Side-chain substitutions in a minibinder against the BAIAP3 C2 domain

The target was the C2 domain of human BAI1-associated protein 3 (BAIAP3). Its binding site covered the edge and face of a beta sheet, along with neighboring loops and a short helix.

Target sequence: RFGRLSVRCHYEAAEQRLAVEVLHAADLLPLDANGLSDPFVIVELGPPHLFPLVRSQRTQVKTRTLHPVYDELFYFSVPAEACRRRAACVLFTVMDHDWLSTNDFAGEAALGLGGVTGVARPQVGGG

The 71-residue starting minibinder: MKLTKEEKRKILFIYLVAKHNLPRYKDGNHVMVYFDEEFEKEIKELAEKKTDEEIVELVENSSFDKQIKIQ

Predicted starting complex, target first:
């Protein structure tokens, strides 16, 4: 079983940055009877060895929902060439925030960067 | 090269998503959120058996198939 995460992603060449929007999630998996109740999403570039200087970012926590709406925009300053690397992706880690203890892992997703708008090299004329 | 445990997990997750062509949404802007016990078990086994260099090689030899739309 799996949930869904609605995102948008594009590369802004003039600013040399990747824009990642986390819109909402749906059907997140409850962990058990005490279930997923306060989700947030960690957003980062991966694999980690290809982006060692790029810090992760996170959404705000949404209280007591399996269908959080975030509508948050994140920027990552990276060259487009890094996003063209074969395994380059955006990693999304869904966590269940616990106000009194450690956060629990609640799921994970990856979006490959090769097909993201603005990442592909400009075409060289076929001539 | 020396990877933390967390870094190994992330690399191996990316590798397995690419390797298995895991289920993908068809409605454009959605990605699948996985919490799968067999997937987690495979990641743990690979992390215990493989060196850091082997783990990096696994993911660097992977590709996301453009014919399979993740968004």
């Amino acid at each position: 079983r799996f949930g869904r995460l609605s995102v948008r992603c594009h590369y802004e060449a003039a600013e040399q940055r990747l824009a990642v929007e986390v819109l909402h999630a749906a059907d997140l998996l409850p962990l058990d009877a005490n279930g997923l109740s306060d989700p947030f999403v960690i957003v980062e570039l991966g694999p980690p060895h290809l982006f060692p200087l790029v810090r992760s970012q996170r959404t705000q926590v949404k209280t007591r929902t399996l269908h959080p709406v975030y509508d948050e925009l994140f920027y990552f300053s990276v060259p487009a060439e890094a996003c063209r690397r074969r395994a380059a992706c955006v990693l999304f880690t869904v966590m269940d925030h616990d106000w009194l203890s450690t956060n629990d892992f609640a799921g994970e997703a990856a979006l490959g960067l090769g097909g993201v708008t603005g990442v592909a090299r400009p075409q060289v004329g076929g001539g | 090269m020396k990877l933390t445990k967390e870094e190994k997990r992330k690399i191996l997750f990316i590798y397995l998503v690419a390797k298995h062509n895991l289920p993908r949404y068809k409605d454009g802007n959605h990605v699948m959120v996985y919490f799968d016990e067999e997937f987690e078990k495979e990641i743990k086994e690979l992390a215990e058996k493989k060196t850091d260099e082997e783990i990096v090689e696994l993911v660097e030899n992977s590709s996301f198939d453009k014919q399979i739309k993740i968004q």

All structures and binding effects described here were computed rather than measured, so however reasonable they seem, they remain predictions. At the start, the binder's first helix lay against the target's sheet and the patch around P47 and P48, while its second strand paired with the target's edge strand. Each round altered the best design so far.

Round 1 combined E7D/I11W in the first helix, where both original residues touched target P48. The pair was predicted to impair binding. D7 still met P48 and W11 spread across target P47, P48 and H49, but binder K10 lost contact with P48 and binder V56 with H49. The bulky indole may have crowded its neighbors, although the two substitutions were not separated.

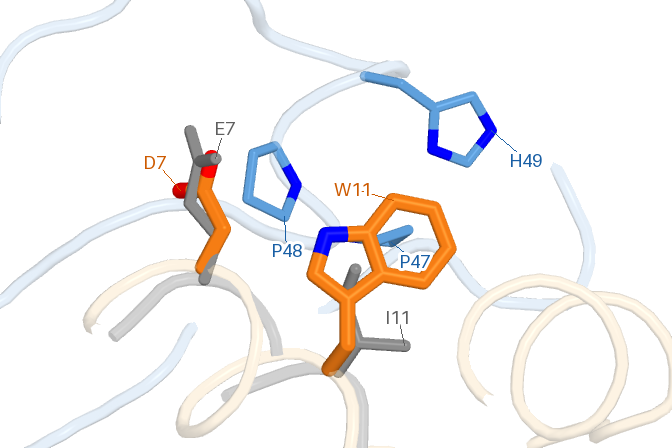
E7D/I11W beside target P47, P48 and H49, with old side chains in gray, new ones in orange and target residues in blue. Here and below, any dashes link polar atoms that lie close in one sampled model; only those that persist from model to model count as bonds in the text.

Round 2 tried R9L/I11L. Binder R9 had formed a salt bridge with target E108, and I11 had rested on target P48. The calculation disfavored this variant. L9 found no lasting partner, L11 touched target P47 and P48, and binder K10 again slipped off P48. Either leucine could have been responsible, perhaps by changing how the helix sat.

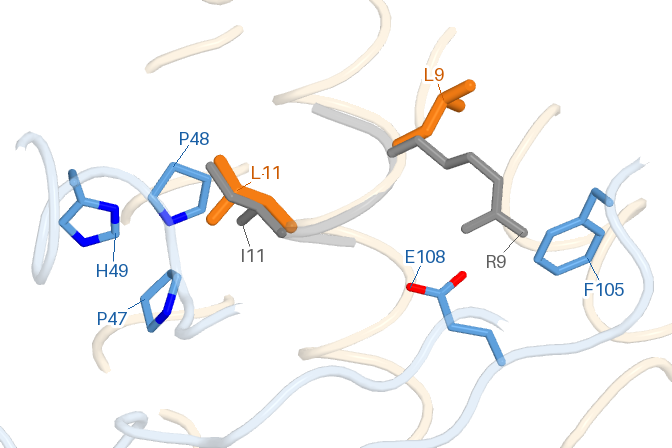
R9L/I11L with target P47, P48, H49, F105 and E108.

Round 3 introduced I14M/K66H. In the first helix, I14 had nestled against target G46, P47 and C89, whereas loop residue K66 had no stable contact. This design was predicted to bind worse. M14 kept those partners and added target L91, and H66 stayed free, but binder E7 and K10 lost their hold on target P48. A longer side chain at position 14 may have nudged the helix, though H66 could also have contributed.

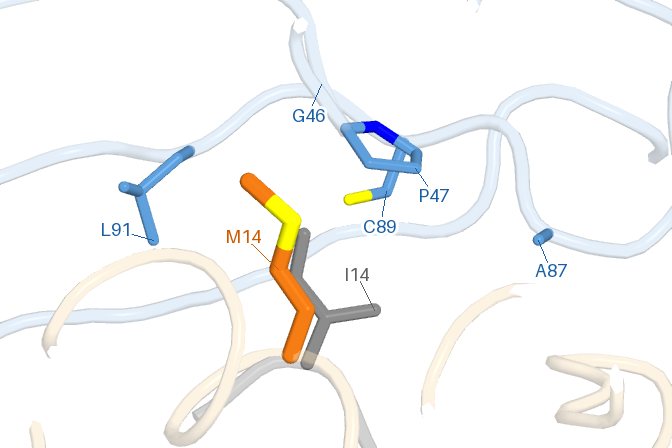
I14M among target G46, P47, A87, C89 and L91.

In round 4, I70W replaced a third-strand residue that lay against target L111. Predicted binding was essentially unchanged, and the substitution was not kept. W70 made no persistent contact, while binder I68 reached target G115, possibly offsetting the loss.

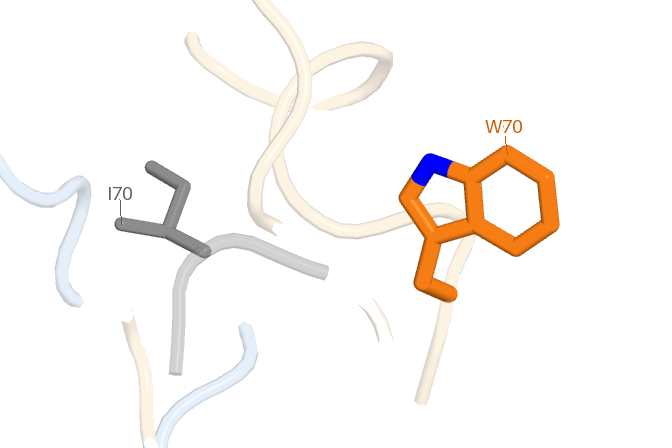
I70W, with the old binder overlaid on the new pose and no target residue near enough to draw.

Round 5 made I14A, shortening the side chain that met target G46, P47 and C89. It was expected to reduce affinity. Alanine only grazed C89, and binder F13 lost target L91 while gaining A110. A methyl group was probably too small to fill the hydrophobic space that isoleucine had occupied.

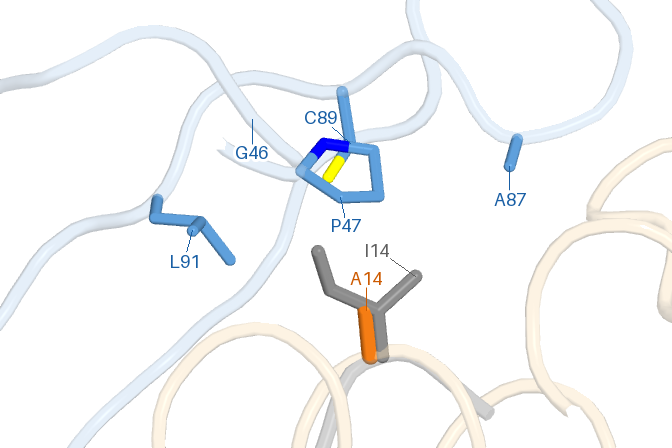
I14A with target G46, P47, A87, C89 and L91.

Round 6 tested E7N, removing the charge from a residue that leaned on target P48. The calculation showed no clear preference, so the starting design stayed. N7 still touched P48, suggesting that this contact did not need a carboxylate.

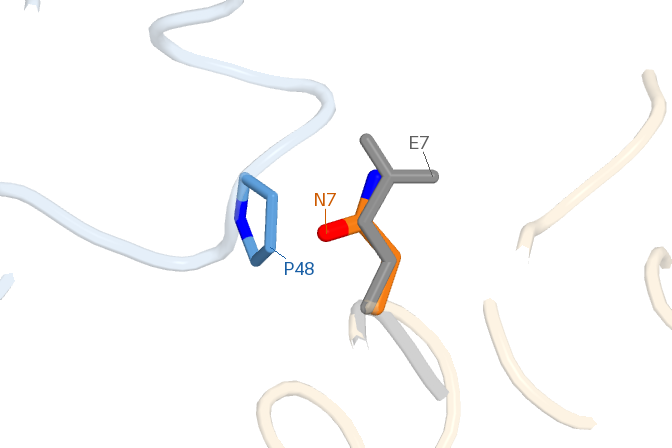
E7N next to target P48.

Round 7 placed K66T in a binder loop, where lysine had not engaged the target consistently. Expected affinity remained about the same. T66 merely brushed target G114 and G115, apparently too lightly to matter, and was not retained.

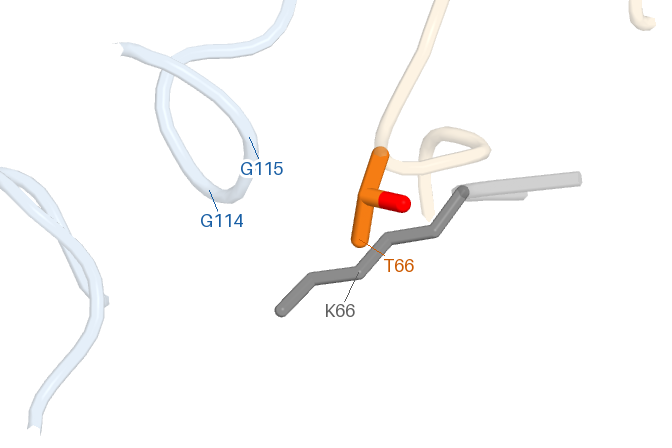
K66T near target G114 and G115.

Round 8 examined S62W at a loop position that skimmed target R86 and A87. It was predicted to be neutral and was set aside. Tryptophan made the same glancing contacts, and binder V59 lost target P47. A large ring generally offers little unless it can be buried.

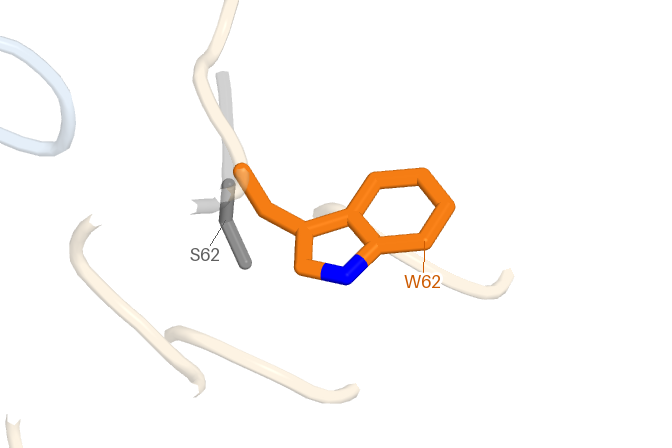
S62W, with no target residue close enough to be shown.

Round 9 returned to the glutamate beside target P48 with E7I. The variant was predicted to bind about as well as the starting design, which remained the best design so far. I7 touched P48, but binder I11 no longer did, so one nonpolar contact may simply have replaced another.

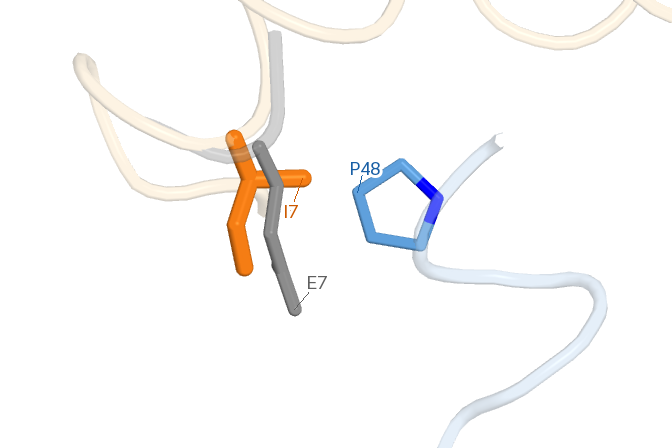
E7I beside target P48.

Round 10 made F13M in the first helix, where the ring had covered target L91, E108 and A109. The calculation neither favored nor disfavored it, and F13 stayed. Methionine held only E108, while binder V33 gained target L5 and binder F35 gained target G107. These strand contacts may have compensated.

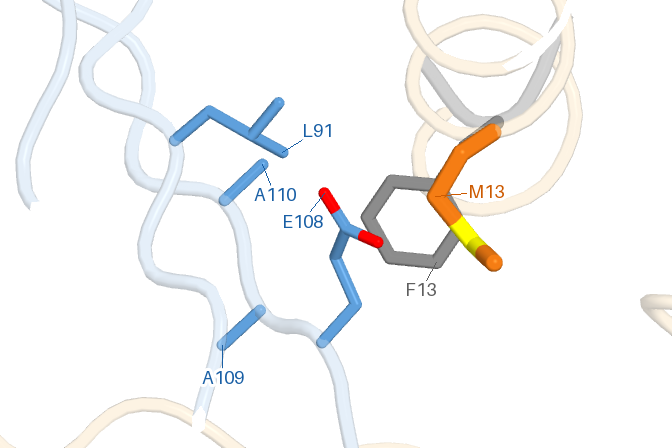
F13M with target L91, E108, A109 and A110.

Round 11 moved to the second strand with D36T, replacing an aspartate that lacked a regular target partner. This was predicted to improve binding and was carried forward. T36 settled against target F105, with binder V33 also meeting target L5 and binder F35 meeting target G3. Threonine suits beta strands and offers a methyl group to an aromatic neighbor, and either property could have helped.

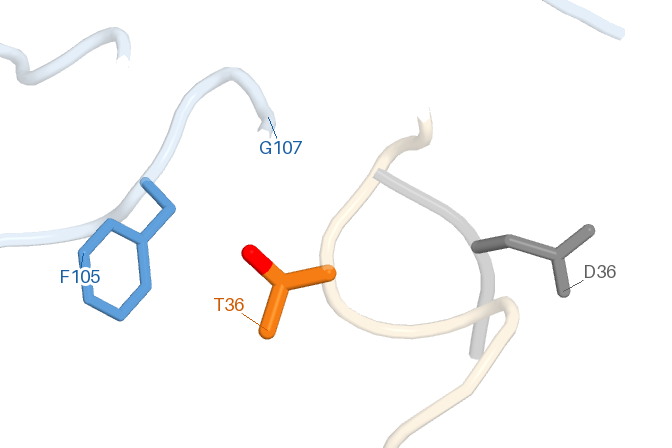
D36T near target F105 and G107, with the old binder overlaid on the new pose.

Round 12 added V33M. Valine had made a backbone hydrogen bond with target G3 and touched G3, R4, L5 and G107. The calculation favored the substitution, and it joined D36T. M33 now bonded to the backbone of target L5 and reached V7, F92, A109 and L111, while binder N29 paired with target C9, having started at V7. The strand pairing had thus shifted by two residues, plausibly letting the long, flexible methionine enter a hydrophobic cluster.

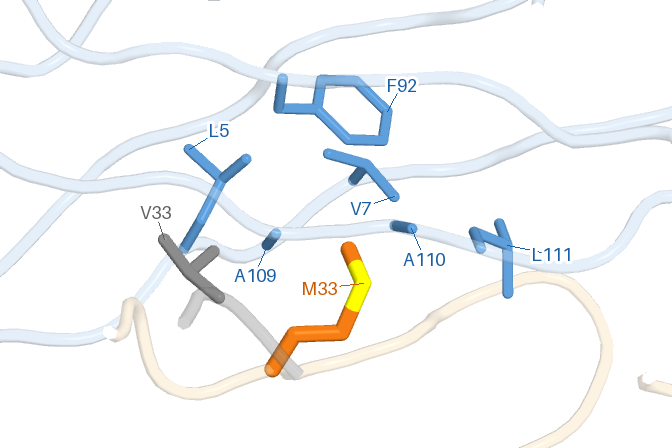
V33M among target L5, V7, F92, A109 and L111, with the old binder overlaid on the new pose.

Round 13 tried E37N just beyond that strand, where glutamate had contacted target F2 and F105. The change was expected to enhance affinity and was kept. N37 touched only F2, so the contacts did not explain the gain. Removing a charge from beside aromatic residues was one possible reason.

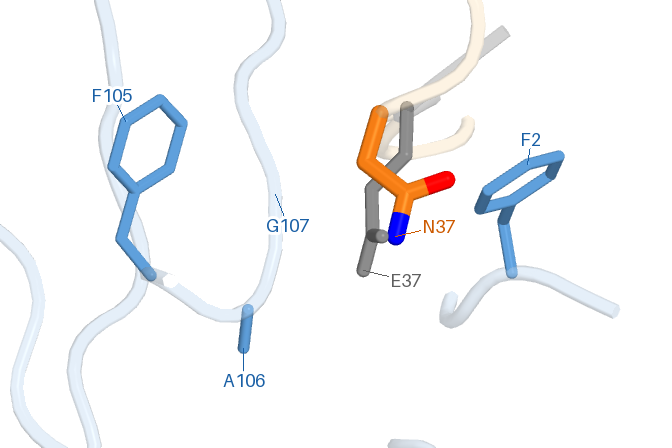
E37N with target F2, F105, A106 and G107.

Round 14 paired Y34E/N37S. Binder Y34 had lain against target R4, and N37 against target F2. The result was predicted to bind worse than the best design so far. S37 touched target F2 and F105, but E34 made only faint contact with target G3, R4, E108 and A109. Glutamate may have sacrificed aromatic packing without gaining a salt bridge to R4, although the serine's share was unknown.

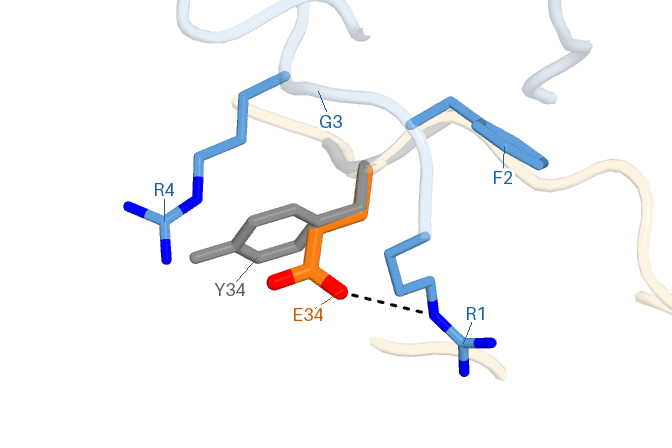
Y34E beside target R1, F2, G3 and R4.

Round 15 introduced A18M/R24V. A18 in the first helix had no sustained target contact, and R24 in the first strand rested on target L111. Together they were predicted to improve binding, and both were adopted. M18 reached target A87, V24 kept L111, and binder Q67 gained hydrogen bonds to the backbone of target A110 and G112. Binder M33 also met target L5, while binder N37 left target F2. A closer nonpolar fit seemed likely, but neither substitution could be credited alone.

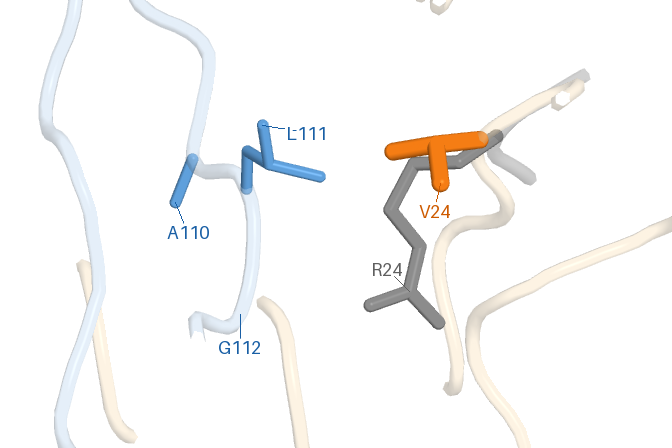
R24V with target A110, L111 and G112.

Round 16 tested R9N at the arginine that bridged to target E108. Predicted binding hardly moved, and R9 was retained. N9 had no steady partner, which suggested that the salt bridge was dispensable in this design.

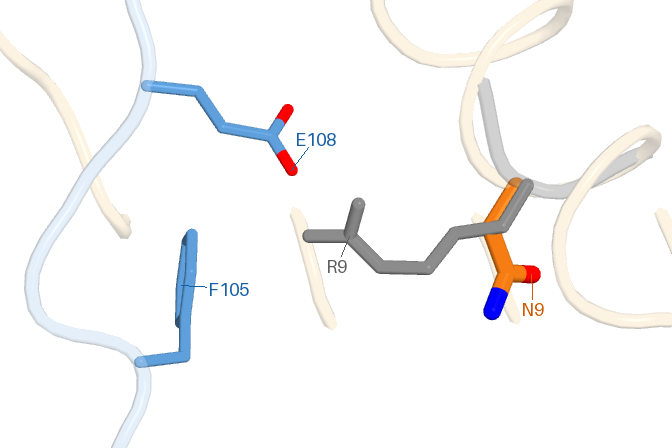
R9N with target F105 and E108.

The best design overall came from round 15 and carried A18M/R24V/V33M/D36T/E37N. It was predicted to bind far better than the start, with a confidently modelled interface.

Its sequence: MKLTKEEKRKILFIYLVMKHNLPVYKDGNHVMMYFTNEFEKEIKELAEKKTDEEIVELVENSSFDKQIKIQ

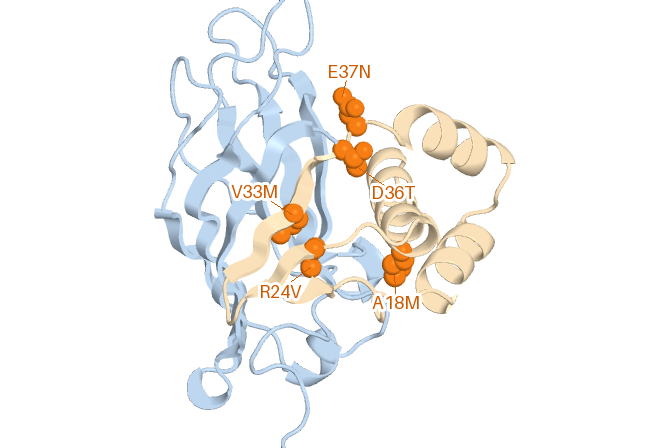
The whole final complex, with the target in pale blue, the binder in pale orange and side chains that differ from the start as orange spheres.

Taken together, the predictions favored a binder that extended the target's sheet and covered its hydrophobic surface. Binder N29, V31, M33 and F35 paired through their backbones with target C9, V7, L5 and G3, respectively. A long nonpolar side chain suited position 33, while F35 lay among target L28, F92 and V94. Threonine at 36, which ended up bonded to the backbone of target E108, and asparagine at 37 were preferred to acidic residues. Nonpolar residues at 18 and 24 were favored as a pair. In the first helix, isoleucines at 11 and 14 remained the best options tried against the target's proline patch, and K10 kept a salt bridge with target E44.

The calculations argued against shrinking binder position 14. With less certainty, because the substitutions came in pairs, they also argued against reshaping position 11, lengthening 14 or trading the aromatic ring at 34 for an acid. Single substitutions at binder positions 7, 9, 13, 62, 66 and 70 made little predicted difference, and extra bulk at the rim brought no expected benefit.